# Mutations in a minibinder against a blue copper domain protein

The binder covered two strands and the adjoining loops of a blue (type 1) copper domain-containing protein from Burkholderiaceae. This surface mixed hydrophobic side chains with several acidic residues and an arginine.

Target sequence: MLPKILFMGTRVIALAIISSSVWAAEPASVRVRLSDGENGRMSLSLSPSKVAAGPVEFTIENESHTMKHEFMIIRWSGSDVALPYYSKTQQVAEDKLKGLQGIEDLNQREIVTARFSLKPGRYLVFCNEPGHYRSAMYSDLIVGPEN

Starting minibinder, 81 residues: MTLREKIEAAIAELEAEAAAHPDEDEGVILLIKVDDKTYVFYLGGKTHVTPLSEDGEFSRKVKHNGRLYHLRVTDGVATIE

Folding the sequences together gives this model.
Amino acid sequence: MLPKILFMGTRVIALAIISSSVWAAEPASVRVRLSDGENGRMSLSLSPSKVAAGPVEFTIENESHTMKHEFMIIRWSGSDVALPYYSKTQQVAEDKLKGLQGIEDLNQREIVTARFSLKPGRYLVFCNEPGHYRSAMYSDLIVGPEN
Amino acid sequence: MTLREKIEAAIAELEAEAAAHPDEDEGVILLIKVDDKTYVFYLGGKTHVTPLSEDGEFSRKVKHNGRLYHLRVTDGVATIE
């Protein structure tokens, strides 16, 4: 894999990992970028959005200077199937979701790396700060079979 | 030992501990980097914390299987609540 460094005009992350060798023992690596977006559409992007099953290491960056964001992940049918939702709080109804995992309250410009072991399937990654899911702050992750 | 090697060793220890307790343990291993400090947590049937820095302050909320956990490091003492 060719790791890219970093990390945009901010010195938030210290380590660039560059690998010219491929070993089957390394976890899949996904960069997650959380940003406030434009015109009422927030952004959660995954690079790549397809990985092999097994350990997956997410590097999650909140690019916002003004808002907290979150990283939630759930095995789901895809972004075109709505998650259960509470209109009063403007949030996905997390109490109705089995197997939900996540990192809450990433502060402005914060970077968190988290490793999850994911079974094959389709996953939805989203931010559940109030209003953000309905503002399109989500993306699909495809987790394929091992090998 | 490089930082990467220390992290992989800590993860291997956590995975071995998880394998020793296999029943209904859908754990997650979290590697959390803040500036120059790295913290490794395992959330499962038993909860573990392996900070790779002996000092620092850290607080993070993590959701796993619908439960909210508060991960903390204060005065070199790591806790999960």

All structures and binding outcomes here were computed, and none was measured.

At the start, binder strand 4 formed backbone hydrogen bonds with target G102 and E104, while its basic side chains reached target E94, E104 and E110. Binder helix 1 met target R115, and binder strand 1 lay against target I103, T113 and A114. Each variant was built on the best design so far, and its mutations were kept only if predicted binding improved.

## K61R

Binder K61, on strand 4, shared a backbone hydrogen bond with target E104. Our calculations indicated that K61R disfavored complex formation. The variant could not be placed reliably on the target. Since arginine preserves the positive charge, charge alone probably did not account for lysine's fit here.

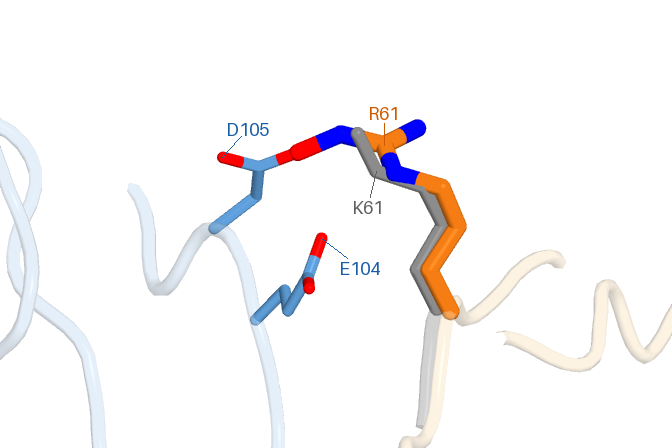
K61R is shown near target E104 and D105, with the old side chain gray, the new one orange and target residues blue. In every panel, a dashed line is a polar contact in that particular model; a bond that most other predictions lack is treated as absent in the text.

## L31K

Binder L31, on strand 1, rested against target T113. With lysine in its place, affinity was predicted to fall. No dependable bound structure emerged, though a charged group may have been costly in a spot partly shielded from water.

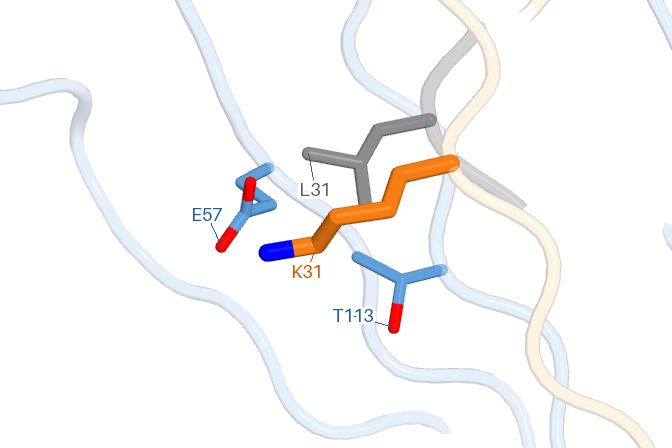
L31K is shown with target E57 and T113.

## V62T

Binder V62, on strand 4, only grazed target G102 and I103. Judged against the best design so far, V62T conferred greatly diminished predicted binding, and the binder's position became uncertain. Threonine is shaped like valine but trades a methyl for a hydroxyl, suggesting that this site preferred a nonpolar side chain.

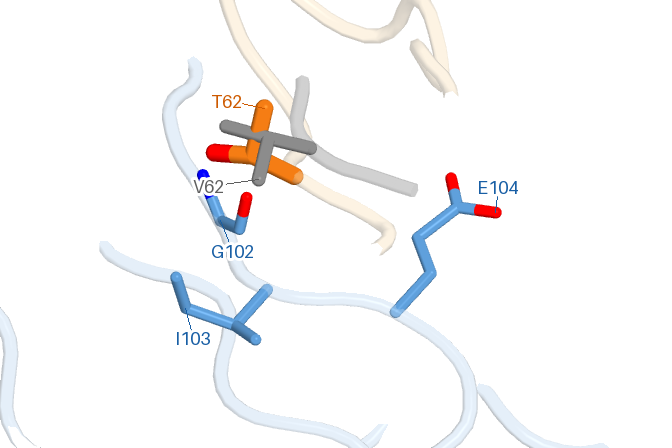
V62T is laid onto the earlier design's pose, beside target G102, I103 and E104.

## E8D

Binder E8, on helix 1, formed a salt bridge with target R115. The E8D variant was expected to bind more tightly than the best design so far, and it was carried forward. The shorter aspartate kept the charge but made no lasting contact with the target, so its own contacts did not explain the gain.

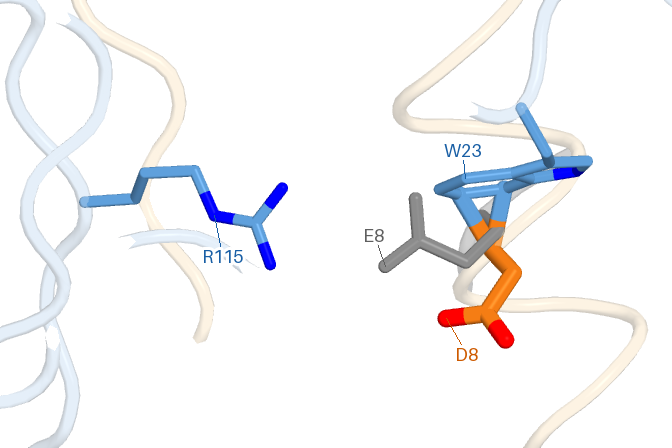
E8D is shown with target W23 and R115.

## A9E+V28P+K33P

In the binder, A9 on helix 1 had no persistent target contact, loop residue V28 lay against target F116, and K33 on strand 1 brushed target I111 and T113. Following A9E+V28P+K33P, the target was predicted to be bound less well than by the E8D design.

None of the new residues held a contact. The binder shifted, losing the packing of L30 and L31 on target A114 and T113 and a salt bridge from its E15 to target R115. Binder R4 and D8 gained salt bridges to target E57 and R115, although R4 also approached the like charge of R115. Proline lacks a backbone amide hydrogen and may have disturbed strand 1, but no mutation was tested alone.

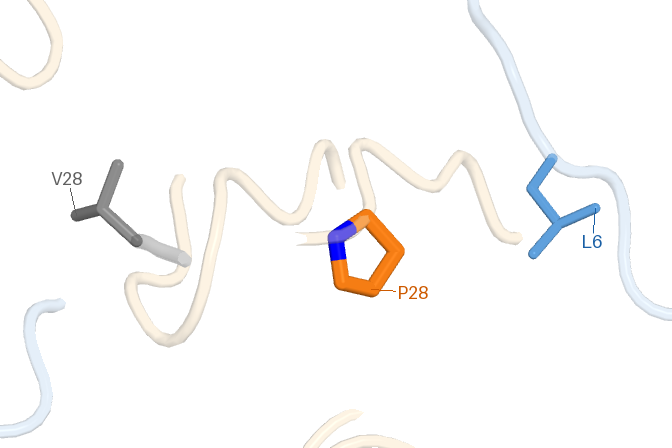
V28P is shown near target L6, with the old binder laid onto the new pose.

## T47V

Binder T47, on strand 3, had no stable contact with the target. The T47V variant showed poorer computed binding. The binder moved, with V47 against target R115 and L68 against target E104, while V28, L30 and L31 lost their packing on target F116, A114 and T113. The new contacts apparently did not make up for those lost around strand 1.

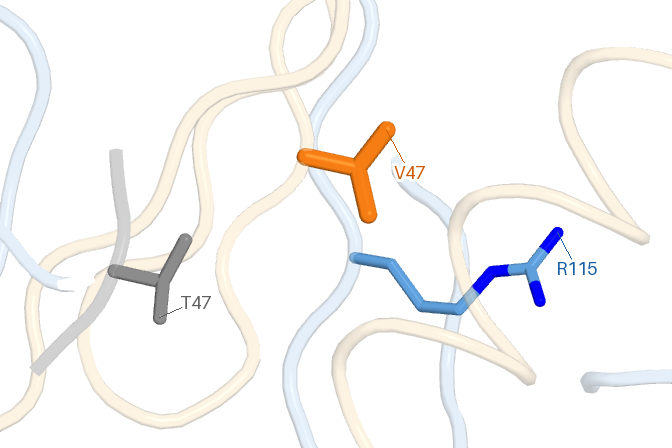
T47V is shown with target R115, with the old binder laid onto the new pose.

## K63R

Binder K63, on strand 4, formed salt bridges with target E94 and E104 and a backbone hydrogen bond with G102. The calculations indicated that K63R made complex formation less favorable. Arginine retained these interactions and added packing against target L100 as the binder shifted. The contacts offered no clear reason for the decline.

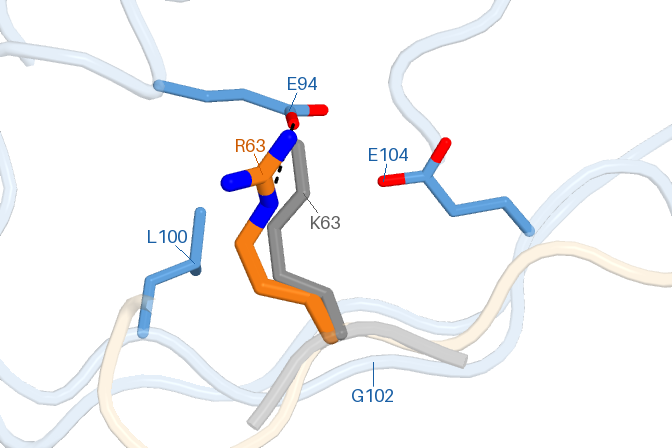
K63R is shown among target E94, L100, G102 and E104.

## I11D+R60L+L68N

Binder I11, on helix 1, leaned on target R115, and L68, on strand 5, skimmed target E104. Binder R60, on strand 4, packed against target I103, hydrogen-bonded to the backbone of E104 and D105, and paired with E110. With I11D+R60L+L68N, affinity was expected to fall.

L60 kept only the I103 packing, while D11 and N68 made marginal contact. Binder K63 gained packing on target M72, but binder E15 lost its salt bridge. Removing polar bonds at position 60 and hydrophobic packing at position 11 could both have contributed.

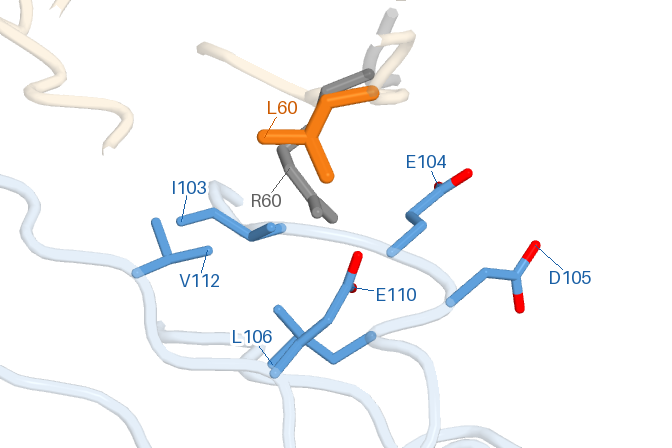
R60L is shown with target I103, E104, D105, L106, E110 and V112.

## A20K

Binder A20, on helix 1, made no sustained target contact. Compared with the best design so far, A20K conferred much weaker predicted binding, and no reliable complex was obtained. Interface contacts did not explain this; the larger, charged residue may have disturbed the binder's own fold.

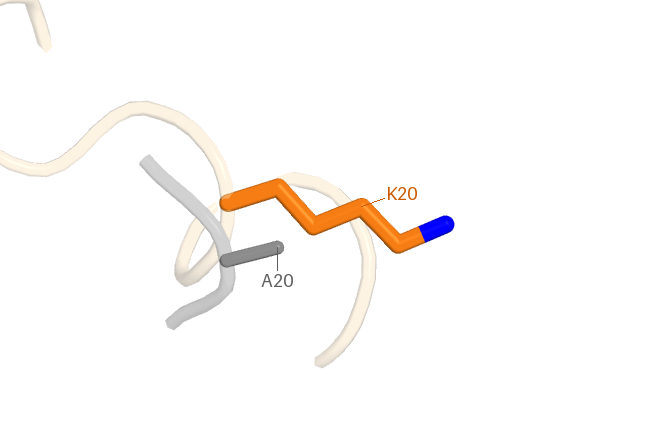
A20K is laid onto the earlier design's pose, with no target residue close enough to draw.

## K61N

In the E8D design, binder K61 had a salt bridge to target D105 as well as its backbone bond to E104. The K61N variant was predicted to bind far less tightly. Its placement was unresolved. Asparagine is short and neutral, and together with K61R the result suggested that lysine's shape and charge both mattered.

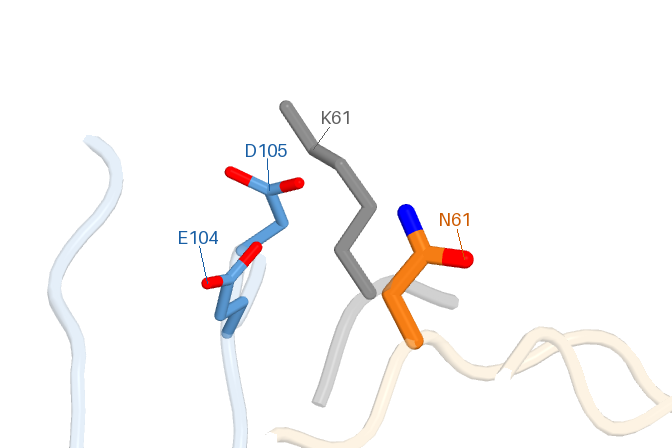
K61N is shown beside target E104 and D105.

## D8E+I29L+L31V

Binder D8 had no steady partner on the target, loop residue I29 made a backbone hydrogen bond with target R115, and L31 met target T113 through both backbone and side chain. After D8E+I29L+L31V, the target was expected to be bound less well.

E8 made no lasting contact and L29 kept the backbone bond, but V31 only grazed target T113 and A114. The binder shifted, and its K61 lost the bridge to target D105. Either undoing E8D or shortening residue 31 was a plausible cause, though the three mutations were not separated.

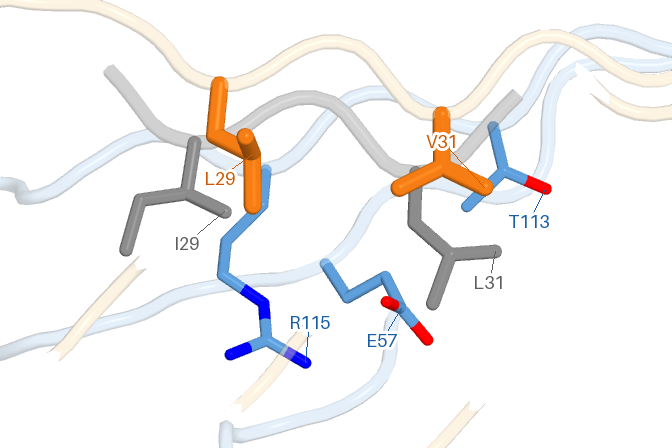
L31V and I29L are shown with target E57, T113 and R115.

## R60H+K63R+H64A

On binder strand 4, R60 engaged target I103, E104, D105 and E110, K63 engaged target E94, G102 and E104, and H64 hydrogen-bonded to target Q101. The R60H+K63R+H64A variant showed better computed binding, and all three mutations were carried forward with E8D.

H60 packed against target I103 and V112 and hydrogen-bonded to D105 and E110. R63 kept lysine's bonds and lay along target M72, L100 and E104, while A64 just brushed L100. As the binder shifted, its L31 and K33 gained backbone bonds to target R115 and T113, and L30 replaced V28 against target F116. Binder E15 lost its salt bridge, and L31 its packing on target T113.

Added packing and backbone pairing may have driven the gain. K63R had been unfavorable alone, so its companions either changed its effect or outweighed it.

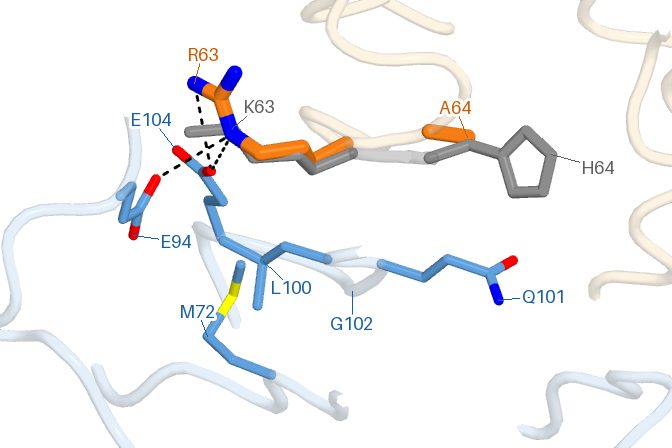
K63R and H64A are shown with target M72, E94, L100, Q101, G102 and E104.

## H48F

Binder H48, on strand 3, had no regular contact with the target. Our calculations indicated that H48F favored complex formation, and this variant became the best design so far.

The binder adopted a different pose, in which F48 packed against target R115 and bonded to its backbone. Binder T50 and L52 made backbone bonds to target T113 and I111, while T47 and V49 packed against target F116 and I103. Strand 3 thus took over the target strand that strand 1 had held. A phenyl ring can lie along an arginine side chain, which may have stabilized this arrangement.

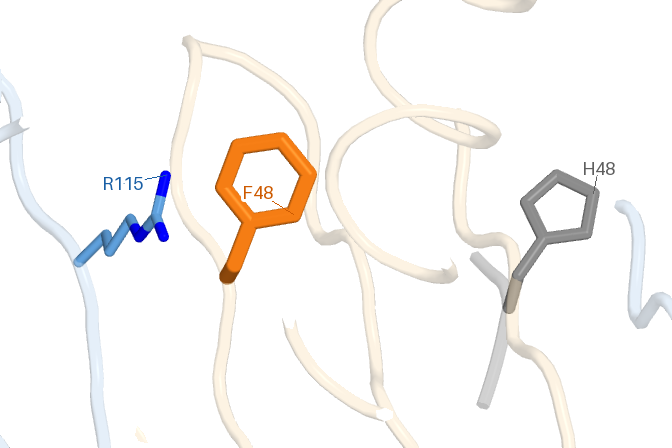
H48F is shown with target R115, with the old binder laid onto the new pose.

## K61I

Binder K61 now packed against target E104 besides bonding to its backbone. With K61I, affinity was predicted to fall steeply. Isoleucine preserved both contacts, yet the binder shifted, and its V49, L52 and H60 lost packing on target I103, I111 and L106. A branched, nonpolar residue probably suited this acidic stretch less well than a flexible lysine, which had also outperformed arginine and asparagine.

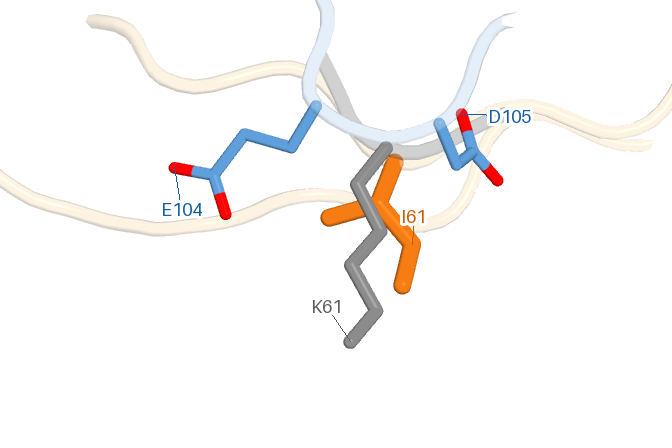
K61I is shown beside target E104 and D105.

## I11D

Binder I11 still rested against target R115. Judged against the best design so far, I11D conferred sharply diminished predicted binding. D11 formed a salt bridge with R115, and binder H60 gained a hydrogen bond to target E110. However, the binder shifted, losing V49 packing on target I103 and the L52 backbone bond to target I111. Nonpolar packing at position 11 seemed to seat the binder better than a charge pair did.

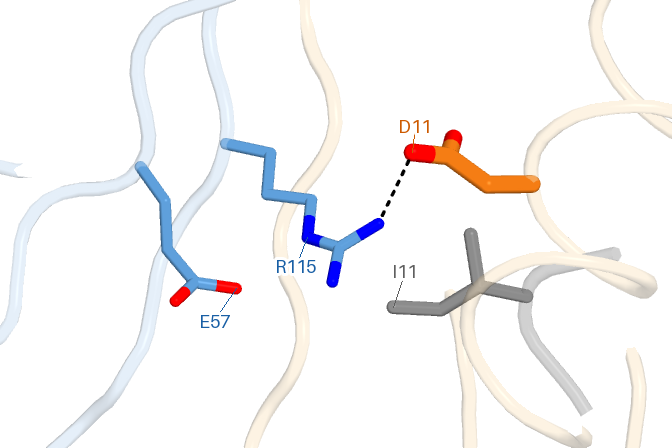
I11D is shown with target E57 and R115.

## L68N

Binder L68, on strand 5, lightly touched target E104. The L68N variant was expected to bind about as well as the best design so far, and it was not kept. N68 had no consistent target contact, suggesting a peripheral position. This made I11D and R60L the likelier causes of the earlier decline with I11D+R60L+L68N, although the pose had since changed.

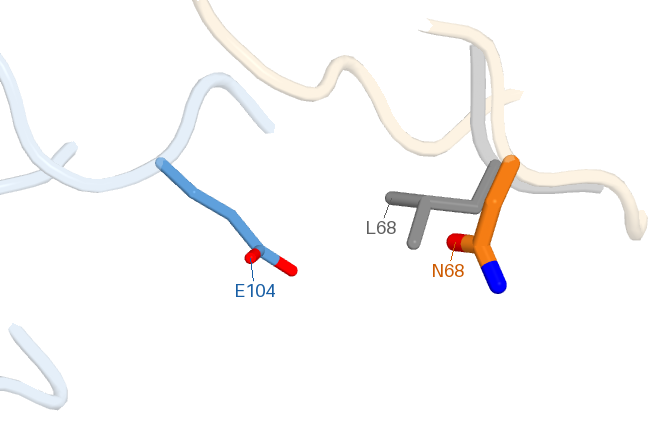
L68N is shown near target E104.

## L31F+F48H+P51A

Binder L31 now only grazed target I5. On strand 3, F48 held target R115, and P51 skimmed target I111 and V112. Following L31F+F48H+P51A, the target was predicted to be bound far less well.

None of the new residues maintained a contact, and the shifted binder lost V49 packing on target I103 and the L52 backbone bond to target I111. Reversing H48F probably loosened strand 3, but the other mutations may have contributed.

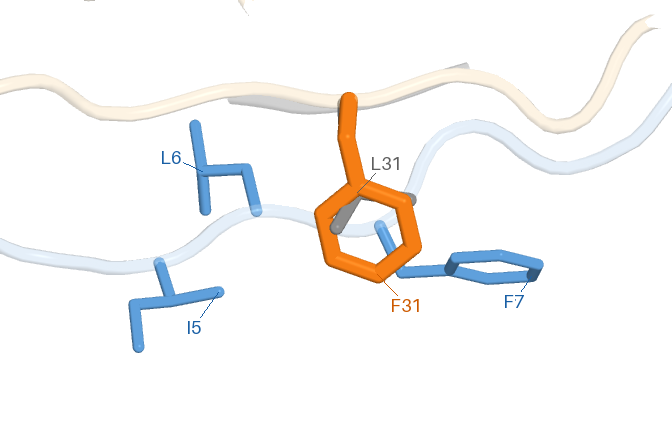
L31F is shown with target I5, L6 and F7, with the old binder laid onto the new pose.

## L52P+H60A+R63K

Binder loop residue L52 packed against target I111 and bonded to its backbone. H60 sat among target I103, L106 and V112 and bonded to the D105 backbone, while R63 had contacts that included salt bridges to target E94 and E104. The L52P+H60A+R63K variant showed much poorer computed binding.

P52 and A60 made only glancing contacts, and K63 lost the E104 bridge. Binder V49 and V62 also stopped packing on target I103. Proline cannot donate a backbone hydrogen bond and alanine cannot fill histidine's space, so several losses probably combined.

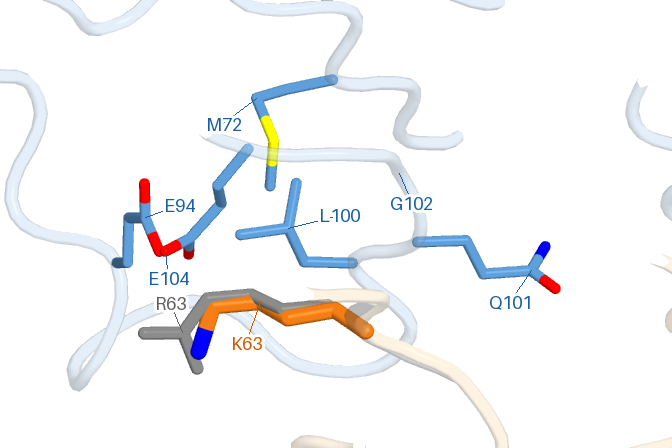
R63K is shown with target M72, E94, L100, Q101, G102 and E104.

## E8D+H48F+R60H+K63R+H64A

The best design overall carried these five mutations and was predicted to bind far better than the starting design, with a confidently modelled interface.

Final sequence: MTLREKIDAAIAELEAEAAAHPDEDEGVILLIKVDDKTYVFYLGGKTFVTPLSEDGEFSHKVRANGRLYHLRVTDGVATIE

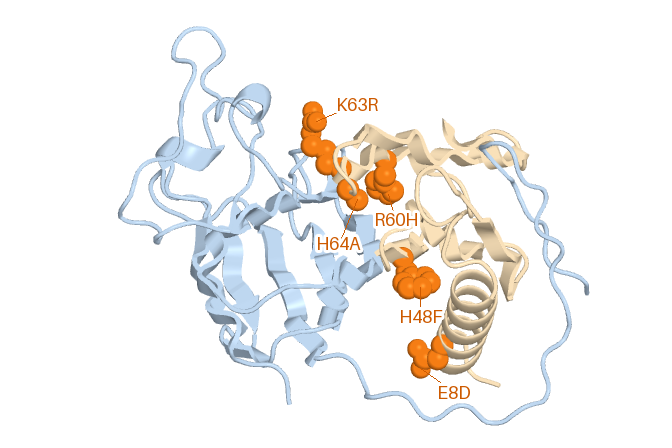
The whole final complex is shown with the target pale blue, the binder pale orange and side chains that differ from the start as orange spheres.

The predictions favored a binder that paired its backbone with two target strands: binder positions 48, 50 and 52 with target R115, T113 and I111, and positions 61 and 63 with target E104 and G102. Between them, the nonpolar binder residues V49 and V62 covered target I103. Target R115 was best served by hydrophobic packing from binder I11 and F48, with aspartate preferred at position 8, where it formed a salt bridge to R115 in the final pose.

Along the target's acidic stretch, the predictions favored lysine at binder position 61. They also favored histidine at 60 and arginine at 63, each combining packing with polar bonds, though these helped only as a set with alanine at 64. They argued against polar replacements at 11 and 62, lysine at 20 or 31, and combinations that put proline in or beside the interface strands. An added local contact was generally unhelpful when it came at the cost of packing and backbone pairing elsewhere.